# Side-chain swaps in a nanobody against a DUF7344 protein

The target is a DUF7344 domain-containing protein from Haladaptatus.

Target sequence: MAQHQRPSLPLSEACQILSSHYRRQLLCYLQTKDADVANLDELVTHIHKKSKRETTPEQVRILLIHTHIPKLADYGVIEFDRRNKDIRYRDGTKLEDFLELLPAHTHST

Starting nanobody, numbered sequentially along the chain: DVQLVESGGGLVQAGGSLRLSCAASGFTVSEADMYWGRQAPGKGREWVSDIWRDGDSIYYASSVKGRFTISRDNAKNTLYLQMNNLKPEDTALYYCVKASDMYFQYSGTVWGQGTQVTVSS

Backbone model:
């Protein structure tokens, strides 16, 4: 079933969202999940593994909770359920198309 | 009707202390994630401290950690911010916030009017 009314994210907002390493890692991780849902704790673990050695899991959690999750949710890219700490990628954004334009970043481990 | 009313602000000298209160009505504070924010003149809103509904998930902005303590009194349905060792940089309008259970596109967040804190050097 094709989607006829996907929300369109202006290119400038997509670039702003994708300018942060943390937001890119969060979104790429969500793309790997079968239901497009990840728990905050598993996101912290995943992103911390890809962070500089000086960064702690608590520092990653703080940045996600107070900076990156709110920014993504305000733009309608994700939904955050505080009751169970789940982050859901929202269908209907075109951001996944923009993520596919960044092939080097997803496999540079 | 969800309402949040802050009080306890005022003028204080650097190094002093204040305790802010946020009286909530229309919901139970222990069933919501709550936080304090502030806005200094000419600046954007800055998050200060969270207390989540479980009561154990408490977070602080680095600028206030060790000086500010968030707490709540469920019997009085009130959120508190104890502010110690105040600095001129802490001067701002302080407001409490009820976070949305399902945060998406600014939905469900309720803000108080705020209480002014002014710290003189």
């Amino acid at each position: 079933m094709a989607q006829h009314q996907r929300p369109s994210l202006p290119l400038s907002e997509a670039c702003q969202i994708l300018s942060s390493h943390y937001r890119r890692q969060l979104l790429c991780y969500l793309q790997t999940k079968d239901a497009d849902v990840a728990n905050l704790d598993e996101l912290v673990t995943h992103i911390h593994k890809k962070s500089k050695r000086e960064t702690t899991p608590e520092q990653v959690r703080i940045l996600l909770i107070h900076t990156h999750i709110p920014k993504l949710a305000d733009y309608g890219v994700i939904e955050f359920d505080r009751r169970n700490k789940d982050i859901r990628y929202r269908d209907g954004t075109k951001l996944e198309d923009f993520l596919e334009l960044l092939p080097a970043h997803t496999h540079s481990t | 009707d969800v309402q949040l009313v802050e009080s306890g602000g005022g003028l204080v000298q650097a190094g002093g202390s204040l305790r802010l209160s946020c009286a909530a009505s229309g919901f139970t504070v222990s069933e919501a994630d709550m936080y304090w924010g502030r806005q200094a003149p000419g600046k954007g809103r800055e998050w200060v401290s969270d207390i989540w509904r479980d009561g154990d998930s408490i977070y602080y902005a680095s600028s206030v950690k060790g000086r500010f303590t968030i707490s709540r009194d469920n019997a009085k349905n009130t959120l508190y911010l104890q502010m110690n060792n105040l600095k001129p940089e802490d001067t701002a309008l302080y407001y409490c916030v009820k976070a949305s259970d399902m945060y998406f596109q600014y939905s469900g967040t309720v803000w108080g009017q705020g209480t002014q804190v002014t710290v003189s050097s």

All structures and effects described here are computed predictions, and none has been checked by experiment.

## CDR3 and the target surface from Ala73 to Arg83

What does the swap Met102Val do to the starting nanobody, the first baseline?

Prediction: Predicted binding is essentially unchanged, so the baseline keeps methionine. Met102 lies against the target's Glu79, Asp81 and Arg83, and the shorter valine still reaches Glu79 and Asp81. The extra reach to Arg83 appears to matter little.

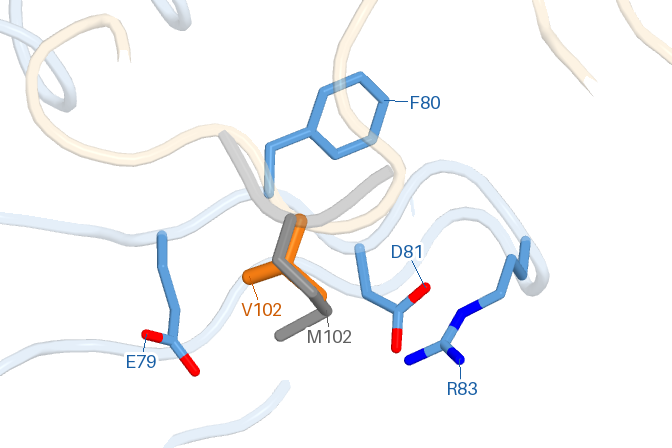
Met102Val beside target Glu79, Phe80, Asp81 and Arg83, with the old side chain in gray, the new one in orange and target residues in blue. Each close-up shows one of several predicted models, with close polar atoms joined by dashes; only those that persist from model to model count as bonds in the text.

How does Gln105Ser, further along CDR3, compare?

Prediction: Predicted affinity decreases, and the swap is dropped. Gln105 makes a backbone-to-backbone hydrogen bond with target Ala73 and rests against Gly76. Serine may be too short to cover that spot, but the variant cannot be placed reliably on the target, so its contacts are unknown.

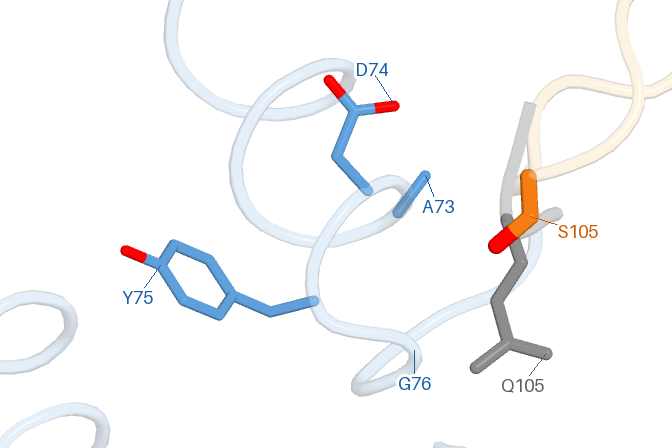
Gln105Ser with target Ala73, Asp74, Tyr75 and Gly76.

What follows from Ser100Pro in the same loop?

Prediction: Predicted affinity increases, and this variant becomes the baseline. Serine and proline both only graze target Arg82, so the differences lie elsewhere. Binder Asp101 gains a salt bridge with target Arg83, and binder Tyr106 gains a backbone hydrogen bond to target Asp74, although binder Arg53 now sits near the like charge of Arg83. Proline restricts the backbone and may hold CDR3 in a shape that suits the target.

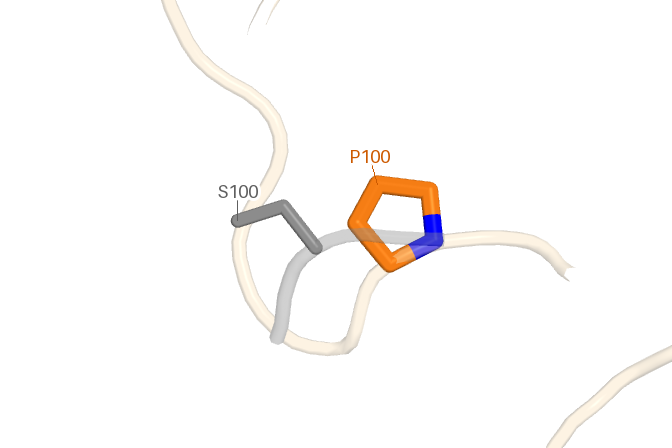
Ser100Pro, with no target residue near enough to be drawn.

With proline in place, what is the effect of Gln105Gly?

Prediction: Predicted binding is reduced, and Gln105 stays. Glycine preserves the backbone hydrogen bond to target Ala73 but loses the contact with Gly76. The salt bridge from binder Asp101 also disappears, as does the packing of binder Tyr103 and Phe104 against target Asp74 and Ile78, respectively, though Tyr103 gains contact with target Phe80. Together with the serine variant, this suggests that position 105 needs a side chain of some length.

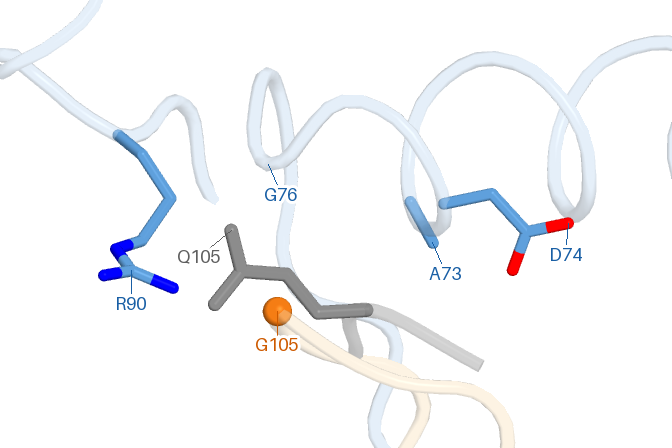
Gln105Gly with target Ala73, Asp74, Gly76 and Arg90.

## CDR2, CDR3 and the target's helices and strands

How does the nanobody respond to Asp50Ser in CDR2?

Prediction: There is a large predicted loss, and the baseline stands. Asp50 touches target His66 and hydrogen-bonds to it. A carboxylate is a good partner for histidine, and the shorter, neutral serine probably cannot replace it. The modelled complex is too uncertain to show what serine does instead.

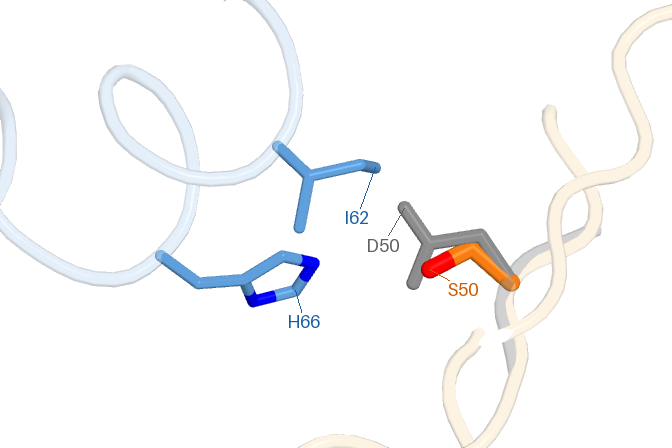
Asp50Ser, overlaid on the baseline's pose, with target Ile62 and His66.

What happens when Tyr103Phe removes a hydroxyl group from CDR3?

Prediction: Predicted affinity is far lower, so the swap is not kept. Tyr103 lies against target Pro70, Ala73 and Asp74, hydrogen-bonds to Asp74, and pairs its backbone with that of target Phe80. The variant yields no dependable binding geometry. One possibility is that a large ring fits beside the charged Asp74 only if it brings a polar group to bond with it.

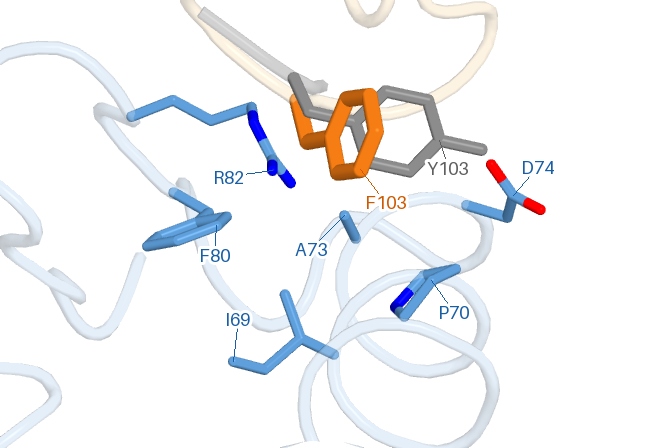
Tyr103Phe among target Ile69, Pro70, Ala73, Asp74, Phe80 and Arg82.

What does a small amide do in CDR3, as in Met102Asn?

Prediction: The swap is predicted to impair binding severely and is discarded. In this baseline Met102 rests on Glu79 and Asp81 of a target strand, while asparagine gives no trustworthy structure. Since valine was tolerated in the starting nanobody, polarity is a likelier cause than short length.

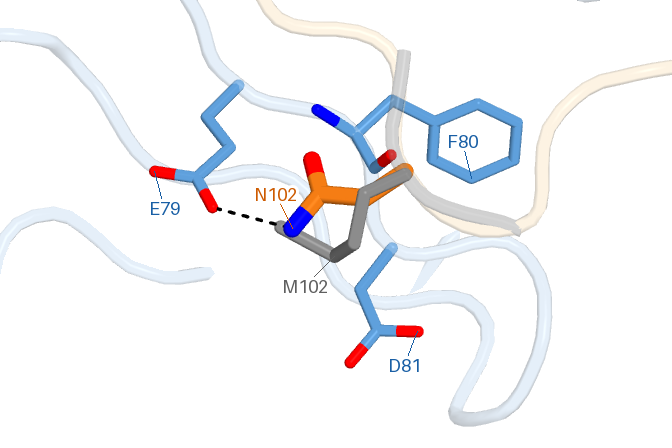
Met102Asn with target Glu79, Phe80 and Asp81.

And the longer amide of Met102Gln?

Prediction: Predicted affinity is lower, and methionine remains. Glutamine touches target Asp81 and adds a hydrogen bond to it, but gives up Glu79, and binder Tyr103 no longer packs against target Asp74. Although its target neighbors are acidic, position 102 seems to prefer a nonpolar side chain, perhaps one that lies along their carbon atoms.

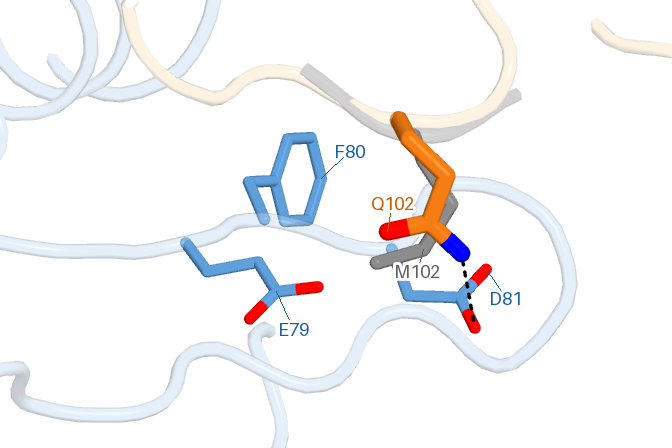
Met102Gln with target Glu79, Phe80 and Asp81.

How does Trp52Tyr, an exchange of aromatic rings in CDR2, fare?

Prediction: The result is a predicted loss, so Trp52 is retained. Tryptophan contacts the target's hydrophobic Leu40 and Ile65, whereas tyrosine only brushes Ile65 and Arg82. The like-charge approach of binder Arg53 to target Arg83 goes away, but so do binder Asp101's salt bridge and binder Tyr103's packing against target Asp74. The broader tryptophan ring probably covers this patch better.

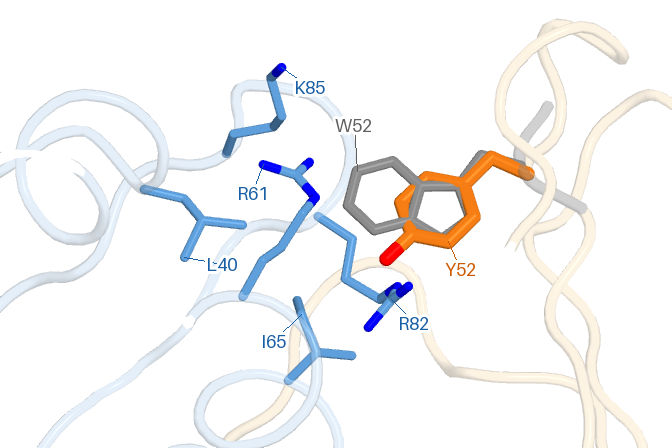
Trp52Tyr with target Leu40, Arg61, Ile65, Arg82 and Lys85.

What comes of Asp50Thr, which puts a branched alcohol in CDR2?

Prediction: Predicted affinity decreases sharply, and Asp50 stays. The swap removes the carboxylate that bonds to target His66, and no reliable arrangement of the complex emerges. Serine and threonine together suggest that a small hydroxyl side chain cannot supply aspartate's charge or geometry.

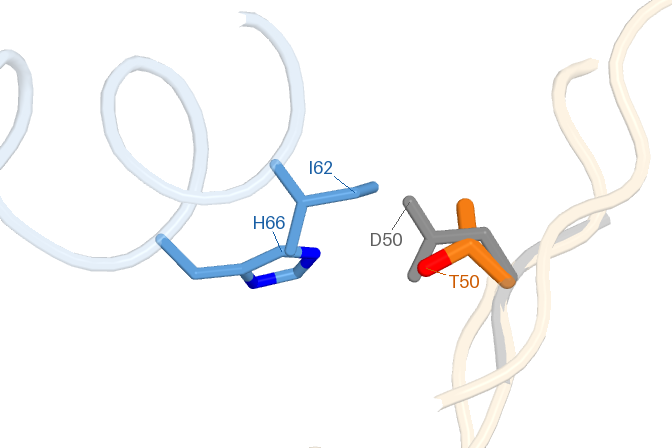
Asp50Thr, overlaid on the baseline's pose, with target Ile62 and His66.

What if Asp101Tyr replaces an acid in CDR3 with a ring?

Prediction: Predicted binding is greatly reduced, and the baseline is unchanged. Asp101 makes a backbone hydrogen bond with target Arg82 and lies against Arg83, forming a salt bridge. Tyrosine's placement is unresolved, but a bulky neutral ring plausibly suits this positively charged loop less well than a compact acid.

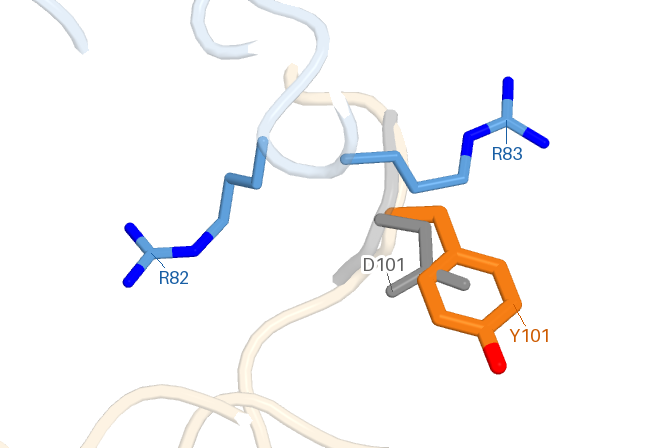
Asp101Tyr with target Arg82 and Arg83.

## CDR1 and CDR2 along the target's Glu58 to His66 stretch

What does Tyr35Glu do in CDR1?

Prediction: Predicted binding is improved, and Glu35 joins Pro100 in the baseline. Tyr35 sits against target His66, while glutamate has only marginal contact with His66 and Arg82. Binder Trp52 gains contact with target Arg82, and binder Asp101 loses its salt bridge to target Arg83, so that bridge appears dispensable. The contacts do not clearly explain the gain, though a negative charge near histidine and arginine may help.

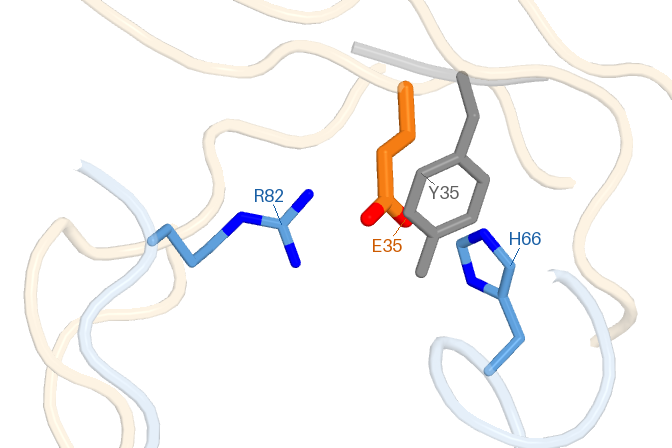
Tyr35Glu with target His66 and Arg82.

How does Tyr59Gln in CDR2 compare with this baseline?

Prediction: Predicted affinity decreases, and Tyr59 is kept. The tyrosine spans Glu58, Arg61 and Ile62 on a target helix, whereas glutamine reaches only Ile62. A broad, flat ring likely covers neighboring helical turns better than a narrow, flexible chain.

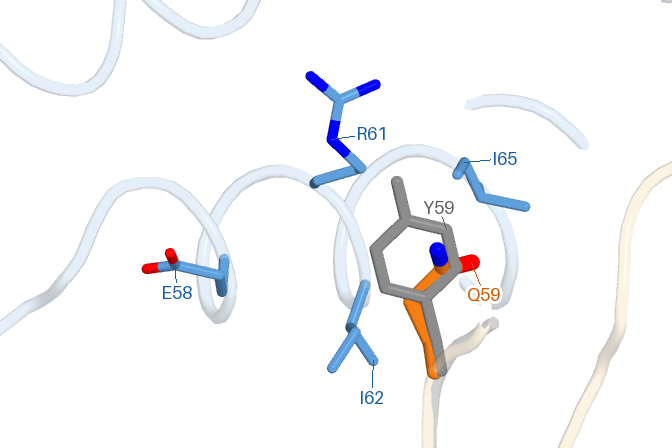
Tyr59Gln with target Glu58, Arg61, Ile62 and Ile65.

## CDR3 around the target strand at Phe80

What is the effect of Phe104Val, a smaller hydrophobic side chain in CDR3?

Prediction: The predicted loss is large, so phenylalanine stays. Phe104 nestles against target Gly76, Ile78, Glu79 and Arg90, and valine retains only Glu79. Next door, binder Tyr103 gains contact with target Phe80 but loses its hydrogen bond to Asp74. This site seems to need the ring's size as well as its hydrophobicity.

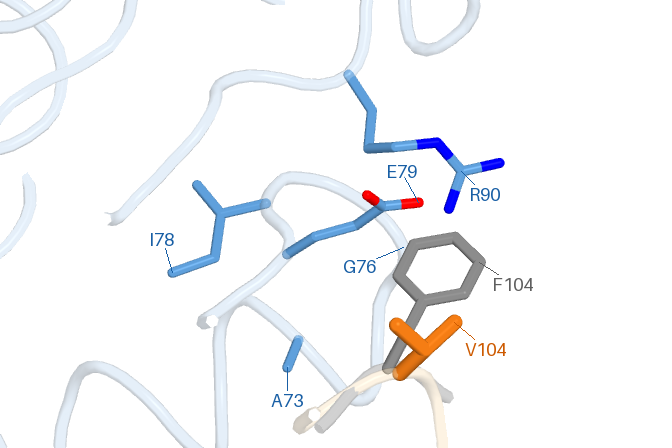
Phe104Val with target Ala73, Gly76, Ile78, Glu79 and Arg90.

What happens with Tyr103Thr, a small, branched, polar replacement?

Prediction: The swap is predicted to impair binding and is set aside. Threonine keeps the backbone hydrogen bond with target Phe80 and now leans on that residue. It gives up tyrosine's contacts with target Pro70, Ala73 and Asp74, including the hydrogen bond, and binder Tyr106 also stops packing against Asp74. The new contact apparently does not repay these losses.

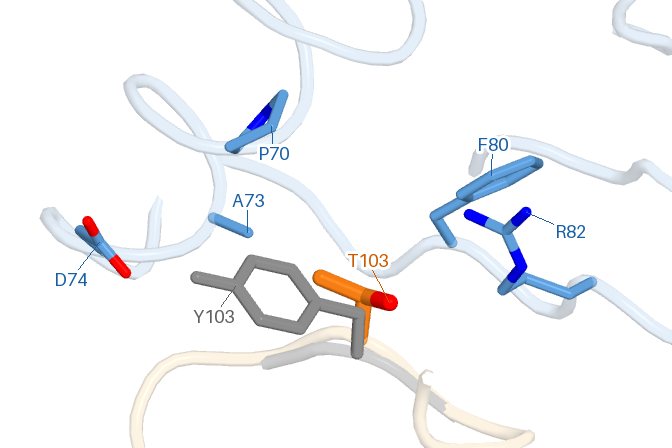
Tyr103Thr with target Pro70, Ala73, Asp74, Phe80 and Arg82.

What happens with Tyr103Val, a small, branched, nonpolar replacement?

Prediction: Predicted affinity is higher, and the swap enters the baseline. Valine also gives up tyrosine's contacts with target Pro70, Ala73 and Asp74, but it keeps the backbone bond to Phe80 and fits against both Phe80 and Arg82. Binder Tyr106 holds its contact with target Asp74. Valine and threonine are similar in shape, so a methyl in place of a hydroxyl probably suits the surface at Phe80. The hydrogen bond to Asp74 thus seems to matter only when position 103 carries a ring.

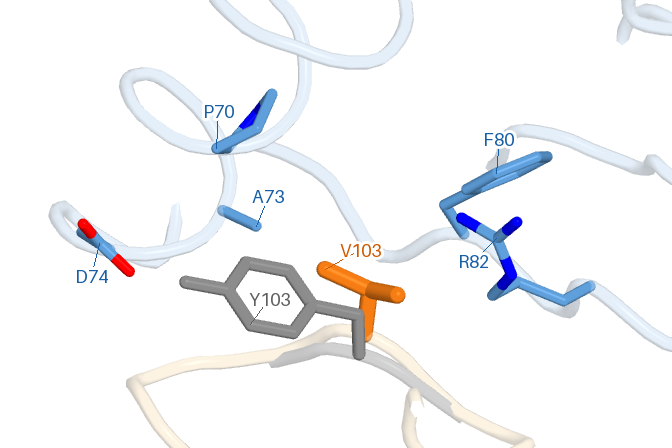
Tyr103Val with target Pro70, Ala73, Asp74, Phe80 and Arg82.

## The whole interface

The best variant of the series is Tyr35Glu + Ser100Pro + Tyr103Val. Its predicted affinity is far higher than that of the starting nanobody, and its interface is modelled with confidence.

Final sequence: DVQLVESGGGLVQAGGSLRLSCAASGFTVSEADMEWGRQAPGKGREWVSDIWRDGDSIYYASSVKGRFTISRDNAKNTLYLQMNNLKPEDTALYYCVKAPDMVFQYSGTVWGQGTQVTVSS

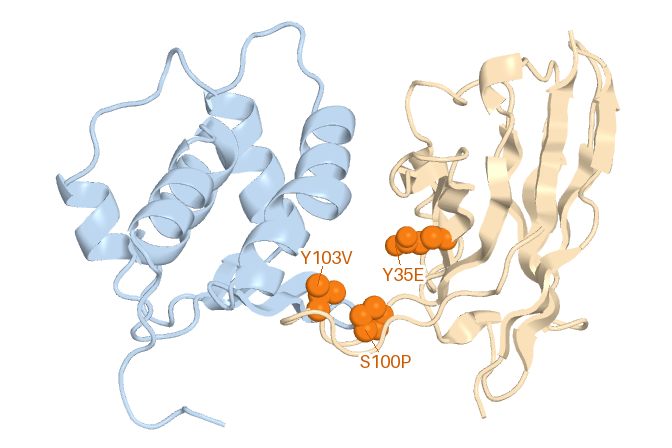
The final complex, with the target in pale blue, the binder in pale orange and the side chains that differ from the start as orange spheres.

The predictions favor a CDR3 whose backbone hydrogen-bonds to target Arg82, Phe80 and Ala73 through binder positions 101, 103 and 105. Along that loop they favor proline at 100, aspartate at 101, a nonpolar residue at 102, valine at 103, a large aromatic ring at 104 and glutamine at 105.

Outside CDR3, they favor acids at binder positions 35 and 50 near target His66, and broad rings at 52 and 59 against the target's helical surface. Binder Asp33 and Lys65 form salt bridges with target Arg82 and Glu58, respectively, and binder Trp47 meets target Ile62 and His66, but no variant tests these positions.

The swaps to avoid most, by predicted loss, are small alcohols at binder position 50, tyrosine at 101, asparagine at 102, phenylalanine at 103 and valine at 104. Smaller side chains at 52, 59 and 105, glutamine at 102 and threonine at 103 are also predicted to impair binding.